The starting design is a nanobody set against a helical face of a DUF1871 family protein from Haemophilus.

Target sequence: MEINEIRTIFLKYWDPILIGDNELLIDEYDNYVNSMFGYLKRDNIDIDDIVDLLILFENEMGVETDLYTKRNVASKLIK

Starting nanobody: EVQLVESGGGLVQAGGSLRLSCVASGINIEDDLLAWYRQPPGNERDWVATIFEDRTRYADSVKGRFTVSRDNAKNTLYLQMNSLEPEDTATYYCWDRFNKIWGQGTLVTVSS

Residues are numbered sequentially along each chain, not by an antibody scheme. All structures here are computed, so every effect on binding is a prediction rather than a measurement.

The nanobody's CDR2 lies across the target's Tyr32, Tyr39, Leu53, Leu56 and Phe57 and reaches Asn59 and Glu60. CDR1 touches the target's Arg42, Asp52 and Leu56, while CDR3 faces an acidic stretch from Asp43 to Asp52. Each candidate is built on the working design, the best so far, and compared with it.

## Candidate 1: positions 31 and 52

The binder's Asp31 makes a backbone hydrogen bond to target Arg42, and its Phe52 rests on target Tyr39 and Leu53. What happens with glutamine in place of Asp31 and isoleucine in place of Phe52?

Result: The pair is predicted to be neutral and is not kept. Gln31 has no steady contact, but Ile52 touches both of phenylalanine's partners, which may preserve enough hydrophobic packing.

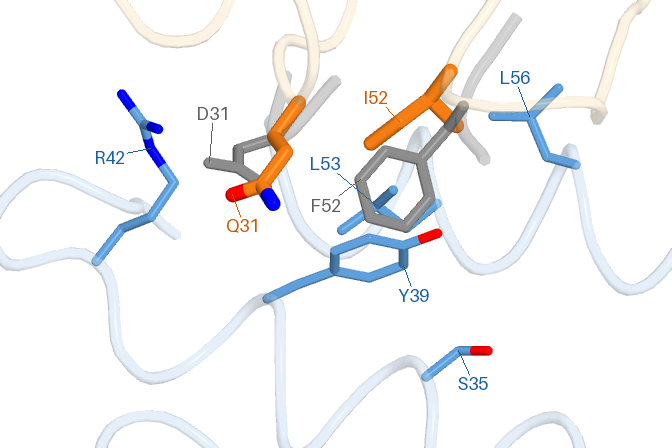
Isoleucine in place of Phe52 and glutamine in place of Asp31 near target Tyr39, Arg42 and Leu53, with old side chains gray, new ones orange and target residues blue. Each close-up shows one of several predicted models, with close polar atoms joined by dashes; the text follows the consensus of the predictions, so the two can differ.

## Candidate 2: position 97

Arg97 in CDR3 lies against target Asp48 and forms salt bridges with Asp49 and Asp52. How does tyrosine fare in its place?

Result: The candidate ranks far worse, and no reliable pose emerges. A rigid aromatic ring probably fits poorly among carboxylates that a flexible polar chain can reach.

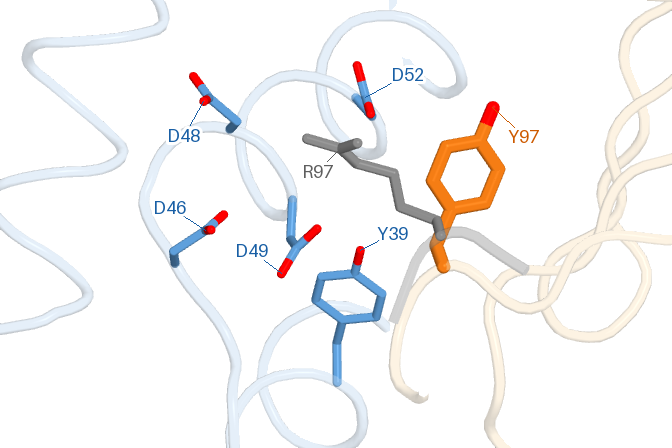
Tyrosine in place of Arg97, with target Asp48, Asp49 and Asp52.

## Candidate 3: positions 52 and 55

The binder's Arg55 lies over target Tyr32 and Phe57, hydrogen-bonds to Asn31 and pairs with Glu60. What follows from alanine in place of Arg55, plus isoleucine in place of Phe52 on target Tyr39 and Leu53?

Result: The predicted effect is strongly negative, leaving the placement uncertain. Since Ile52 was tolerated in candidate 1, suspicion falls on alanine being too small to cover the aromatic patch, though it is not tested alone.

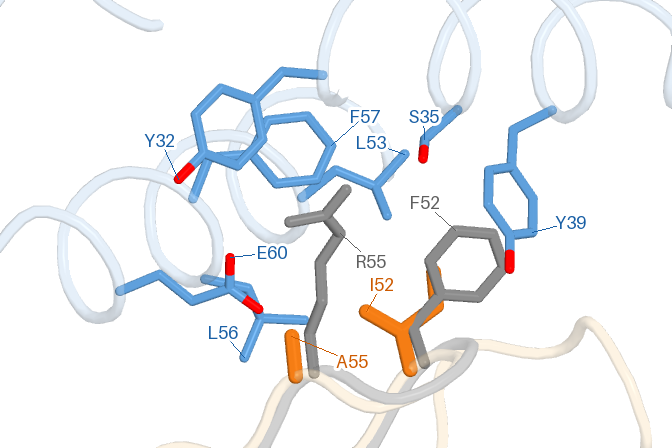
Alanine in place of Arg55 and isoleucine in place of Phe52, with target Tyr32, Tyr39, Leu53 and Phe57.

## Candidate 4: position 55

Can glutamine in place of Arg55 serve against target Asn31, Tyr32, Phe57 and Glu60?

Result: This is a much poorer predicted binder, with no dependable pose. Glutamine likely gives up the salt bridge without offering the aromatic rings a good hydrophobic surface in return.

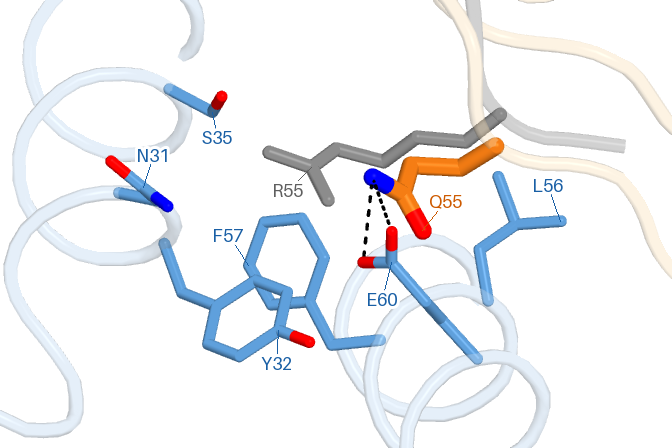
Glutamine in place of Arg55, with target Asn31, Tyr32, Phe57 and Glu60.

## Candidate 5: position 52

What does leucine in place of Phe52 do at the contact with target Tyr39 and Leu53?

Result: It is predicted to diminish binding. Leu52 keeps Tyr39 but trades Leu53 for Leu56, and the binder's Thr50 loses its own contact with that residue. Leucine's shape may fill this spot less well than phenylalanine's or isoleucine's.

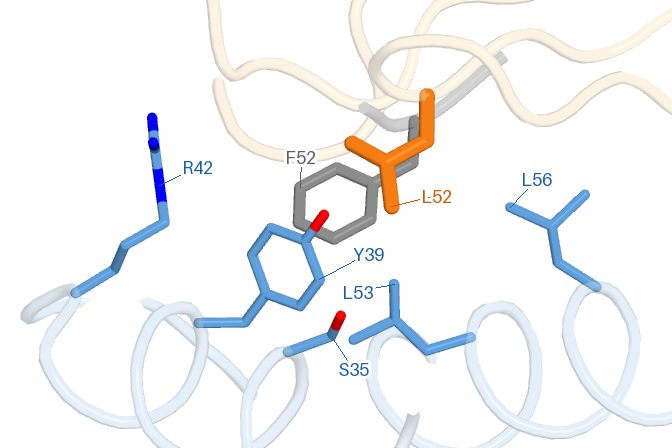
Leucine in place of Phe52, with target Tyr39, Leu53 and Leu56.

## Candidate 6: positions 50 and 52

The binder's Thr50 sits against target Leu56, near where Phe52 meets Tyr39 and Leu53. What if tyrosine goes in place of both Thr50 and Phe52?

Result: The pair is predicted to be highly deleterious, and the binder cannot be placed with confidence. Crowding is plausible, especially where a ring replaces the small threonine, but the two effects cannot be separated.

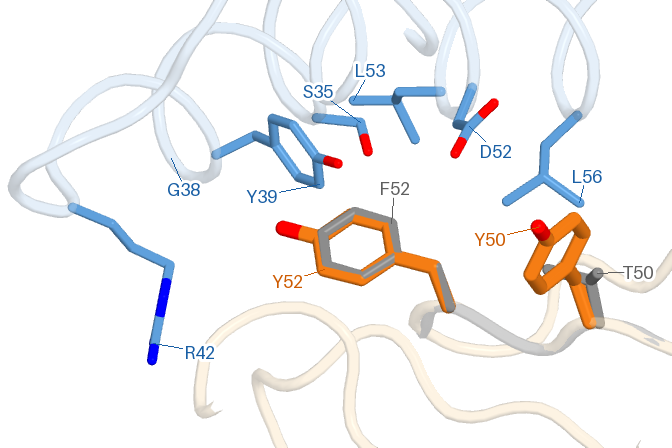
Tyrosines in place of Thr50 and Phe52, with target Tyr39, Leu53 and Leu56.

## Candidate 7: positions 97 and 98

Beside Arg97 and its salt bridges to target Asp49 and Asp52, the binder's Phe98 touches target Arg42, Asp43 and Ile45. How does the design respond to glutamine in place of Arg97 and arginine in place of Phe98?

Result: The predicted effect is positive, and both changes enter the working design. Gln97 hydrogen-bonds to target Tyr39, Arg42 and Asp52 and rests on Asp49. Arg98 lies against target Arg42 despite their like charges. The new hydrogen bonds may outweigh the lost salt bridges, although neither change can be credited alone.

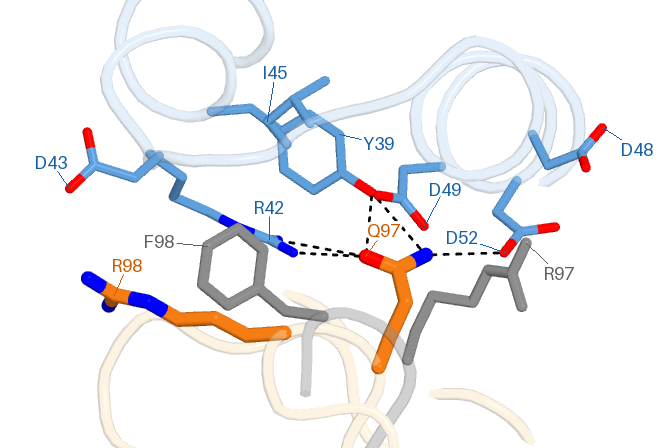
Glutamine in place of Arg97 and arginine in place of Phe98, with target Tyr39, Arg42, Asp49 and Asp52.

## Candidate 8: positions 52 and 57

The binder's Arg57 leans on target Ile55 and Asn59, and Phe52 on Tyr39 and Leu53. What comes of tyrosine in place of Phe52 with glycine in place of Arg57?

Result: This is a better predicted binder, so both changes are carried forward. Tyr52 keeps the ring's contacts, while Gly57 only grazes target Leu56 and Asn59. The backbone hydrogen bond to Asn59 passes from the binder's Thr56 to Tyr58. Glycine may let the strand settle differently, but its share of the gain is unknown.

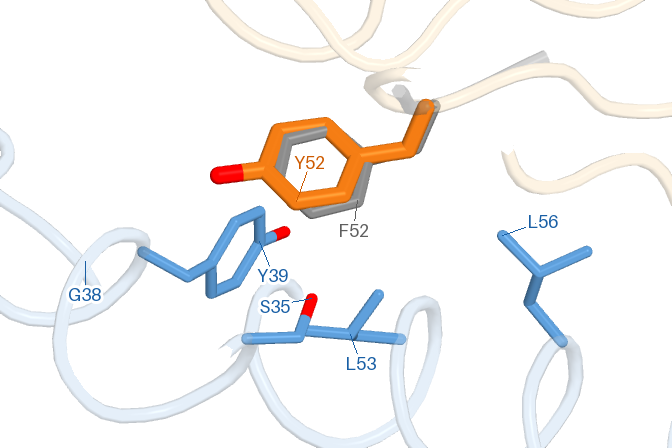
Tyrosine in place of Phe52, with target Ser35, Tyr39 and Leu53.

## Candidate 9: position 52

Tyr52 now covers target Tyr39 and Leu53. What is the effect of alanine in its place?

Result: Predicted binding falls sharply, and no convincing pose is found. A methyl group presumably cannot span a surface that the larger side chains reach.

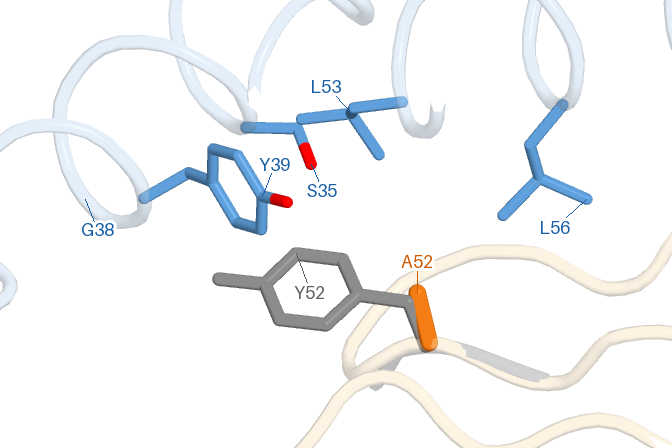
Alanine in place of Tyr52, laid onto the earlier design's pose, with target Tyr39 and Leu53.

## Candidate 10: positions 50 and 56

The binder's Thr50 packs against target Leu56, which its Thr56 only brushes. How do phenylalanine in place of Thr50 and leucine in place of Thr56 compare?

Result: They rank far worse, and the pose shifts. Phe50 touches target Leu56 and Glu60, the new leucine hardly reaches Glu60, and Tyr52 loses target Leu53. Together with candidate 6, this suggests too little room for a ring at position 50, though both candidates carry a second change.

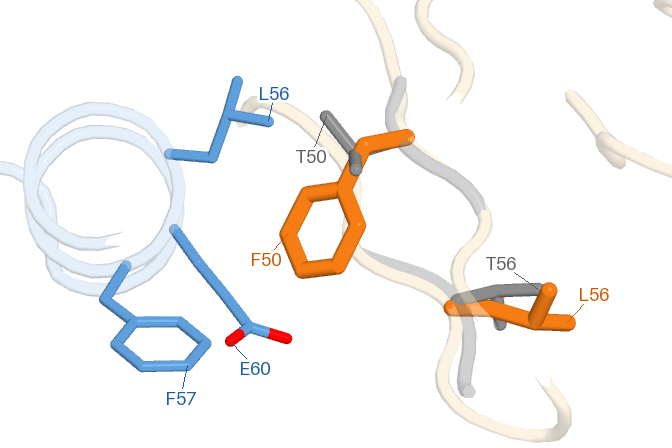
Phenylalanine in place of Thr50 and leucine in place of Thr56, with the old binder laid onto the new pose beside target Leu56, Phe57 and Glu60.

## Candidate 11: positions 33 and 58

The binder's Leu33 touches target Asp52, and its Tyr58 makes the backbone hydrogen bond to Asn59. What about phenylalanine in place of Leu33 and leucine in place of Tyr58?

Result: The combination is predicted to be deleterious. Phe33 reaches target Tyr39, Asp52, Leu53 and Leu56, and Leu58 keeps the backbone bond, while Arg98 stops packing against target Arg42. These contacts do not clearly explain the decline.

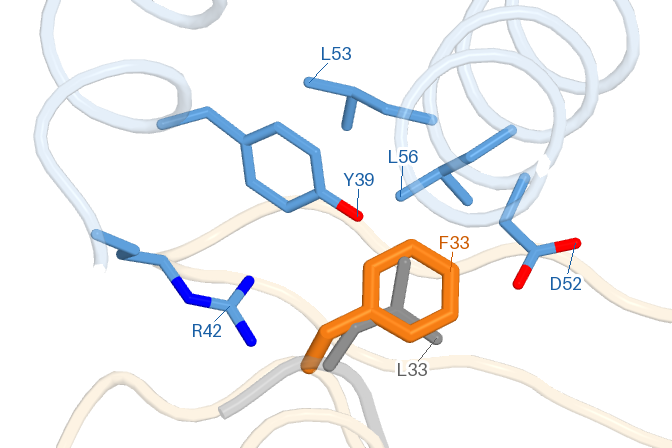
Phenylalanine in place of Leu33, with target Tyr39, Asp52, Leu53 and Leu56.

## Candidate 12: positions 58 and 95

The binder's Trp95 scarcely touches target Asp52, and Tyr58 meets Asn59 through its backbone. What happens with leucine in place of Tyr58 and phenylalanine in place of Trp95?

Result: The candidate ranks much worse and has no trustworthy pose. Such limited target contacts offer little explanation. Either original ring might support the nanobody's own structure.

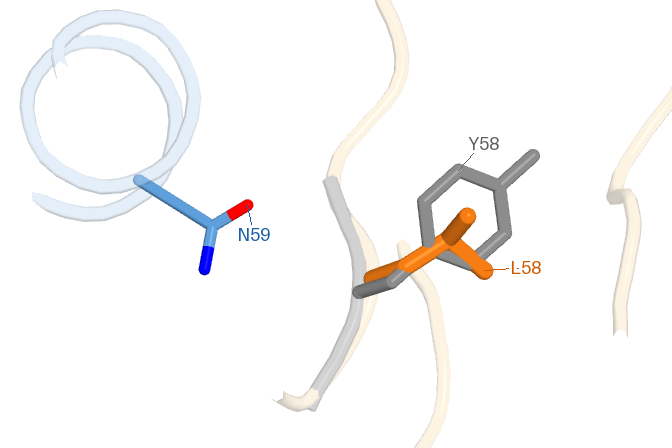
Leucine in place of Tyr58, laid onto the earlier design's pose, with target Asn59.

## Candidate 13: position 55

The binder's Arg55 now hydrogen-bonds to target Asn31 and Ser35, pairs with Glu60, and lies across Tyr32, Leu56 and Phe57. How does isoleucine do in its place?

Result: It is predicted to boost binding and joins the working design. Ile55 packs against target Tyr32, Leu56, Phe57 and Glu60, and Tyr52 gains a hydrogen bond to the backbone of target Tyr39. This patch apparently values nonpolar bulk above the polar bonds, which would also account for the results with alanine and glutamine.

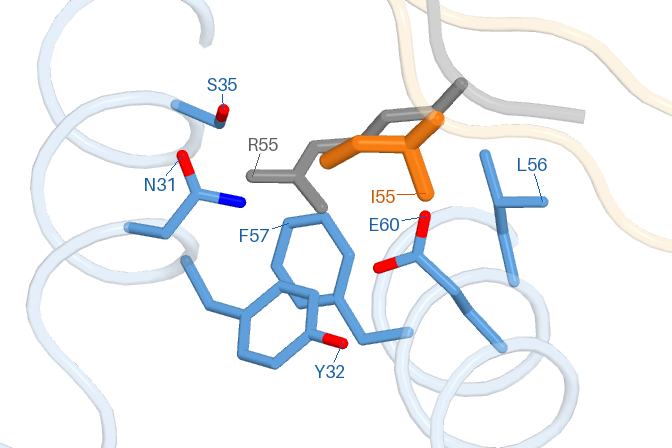
Isoleucine in place of Arg55, with target Tyr32, Leu56, Phe57 and Glu60.

## Candidate 14: positions 33 and 57

The binder's Leu33 now rests on target Asp52 and Leu53, while Gly57 skims Leu56 and Asn59. What follows from asparagine in place of Leu33 and tyrosine in place of Gly57?

Result: The predicted effect is severely negative, and the pose is unresolved. Asparagine may spoil a hydrophobic contact, tyrosine may crowd the strand, or both.

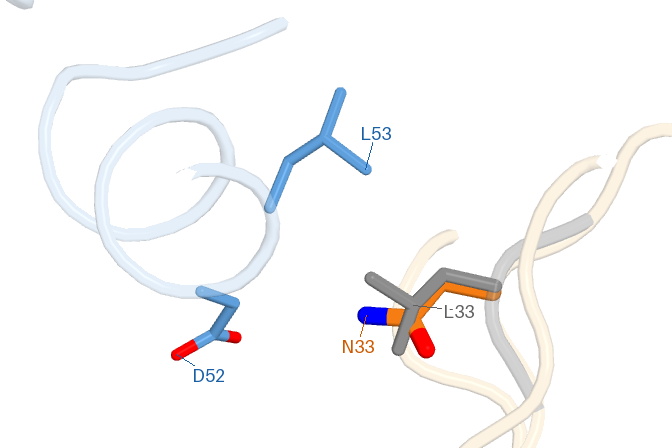
Asparagine in place of Leu33, laid onto the earlier design's pose, with target Asp52 and Leu53.

## Candidate 15: position 32

Asp32 in CDR1 forms a salt bridge with target Arg42. What does arginine in place of Asp32 do?

Result: It makes a far poorer predicted binder. The pose moves, Arg32 finds no lasting partner, and Tyr52 loses its hydrogen bond to target Tyr39. Turning attraction into repulsion at Arg42 is the likely cause.

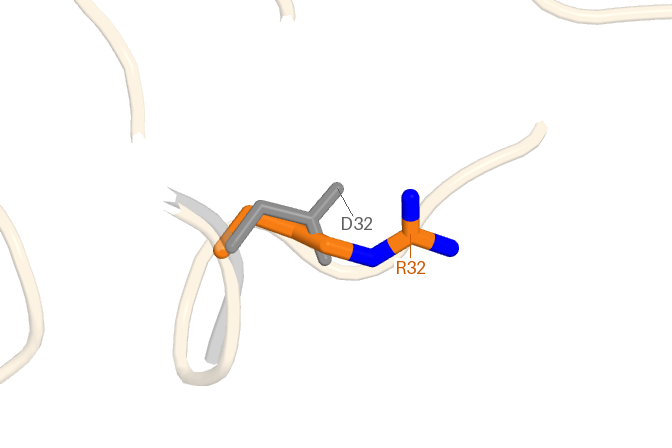
Arginine in place of Asp32, with the old binder laid onto the new pose and no target residue close enough to draw.

## Candidate 16: positions 33 and 55

The binder's Leu33 contacts target Asp52 and Leu53, and Ile55 covers Tyr32, Leu56, Phe57 and Glu60. How do phenylalanine in place of Leu33 and valine in place of Ile55 fare?

Result: The pair ranks worse. Val55 keeps the same partners and Phe33 adds target Tyr39 and Leu56, but Gln97 exchanges its hydrogen bond to the Asp49 backbone for one to Arg42. Valine may fill the patch less fully, or Phe33, also present in candidate 11, may be too bulky.

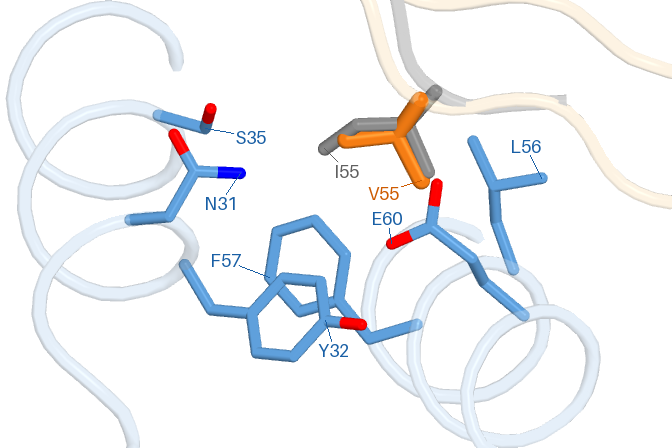
Valine in place of Ile55, with target Tyr32, Leu56, Phe57 and Glu60.

## What this target wants

The best design is candidate 13, which carries Tyr52, Ile55, Gly57, Gln97 and Arg98. It ranks far better than the start, and its interface is predicted with confidence.

Final nanobody: EVQLVESGGGLVQAGGSLRLSCVASGINIEDDLLAWYRQPPGNERDWVATIYEDITGYADSVKGRFTVSRDNAKNTLYLQMNSLEPEDTATYYCWDQRNKIWGQGTLVTVSS

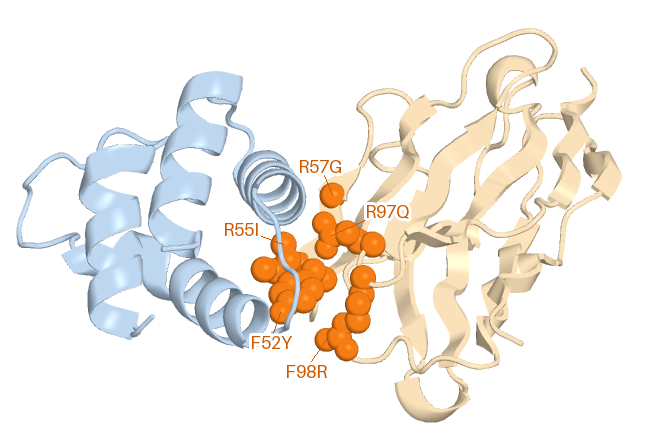
The final complex, with the target pale blue, the binder pale orange and side chains that differ from the start as orange spheres.

The predictions favor a hydrophobic center: an aromatic ring at binder position 52 on target Tyr39 and Leu53, and isoleucine at 55 on target Tyr32, Leu56 and Phe57. Leu33 and the small Thr50 complete this packing, and Gly57 accompanies a backbone hydrogen bond from Tyr58 to target Asn59.

At the polar edge, they favor an acidic residue at binder position 32 facing target Arg42. They also favor glutamine at 97, which bonds to target Tyr39, Asp49 and Asp52 and was tested only together with Arg98. The binder's Lys100 keeps a salt bridge to target Asp49.

They argue against alanine or leucine at binder position 52, glutamine at 55, tyrosine at 97 and a positive charge at 32. On weaker evidence from paired changes, they also disfavor rings at 33 or 50, smaller side chains at 55 and leucine at 58. Touching more target residues does not by itself make a better predicted binder.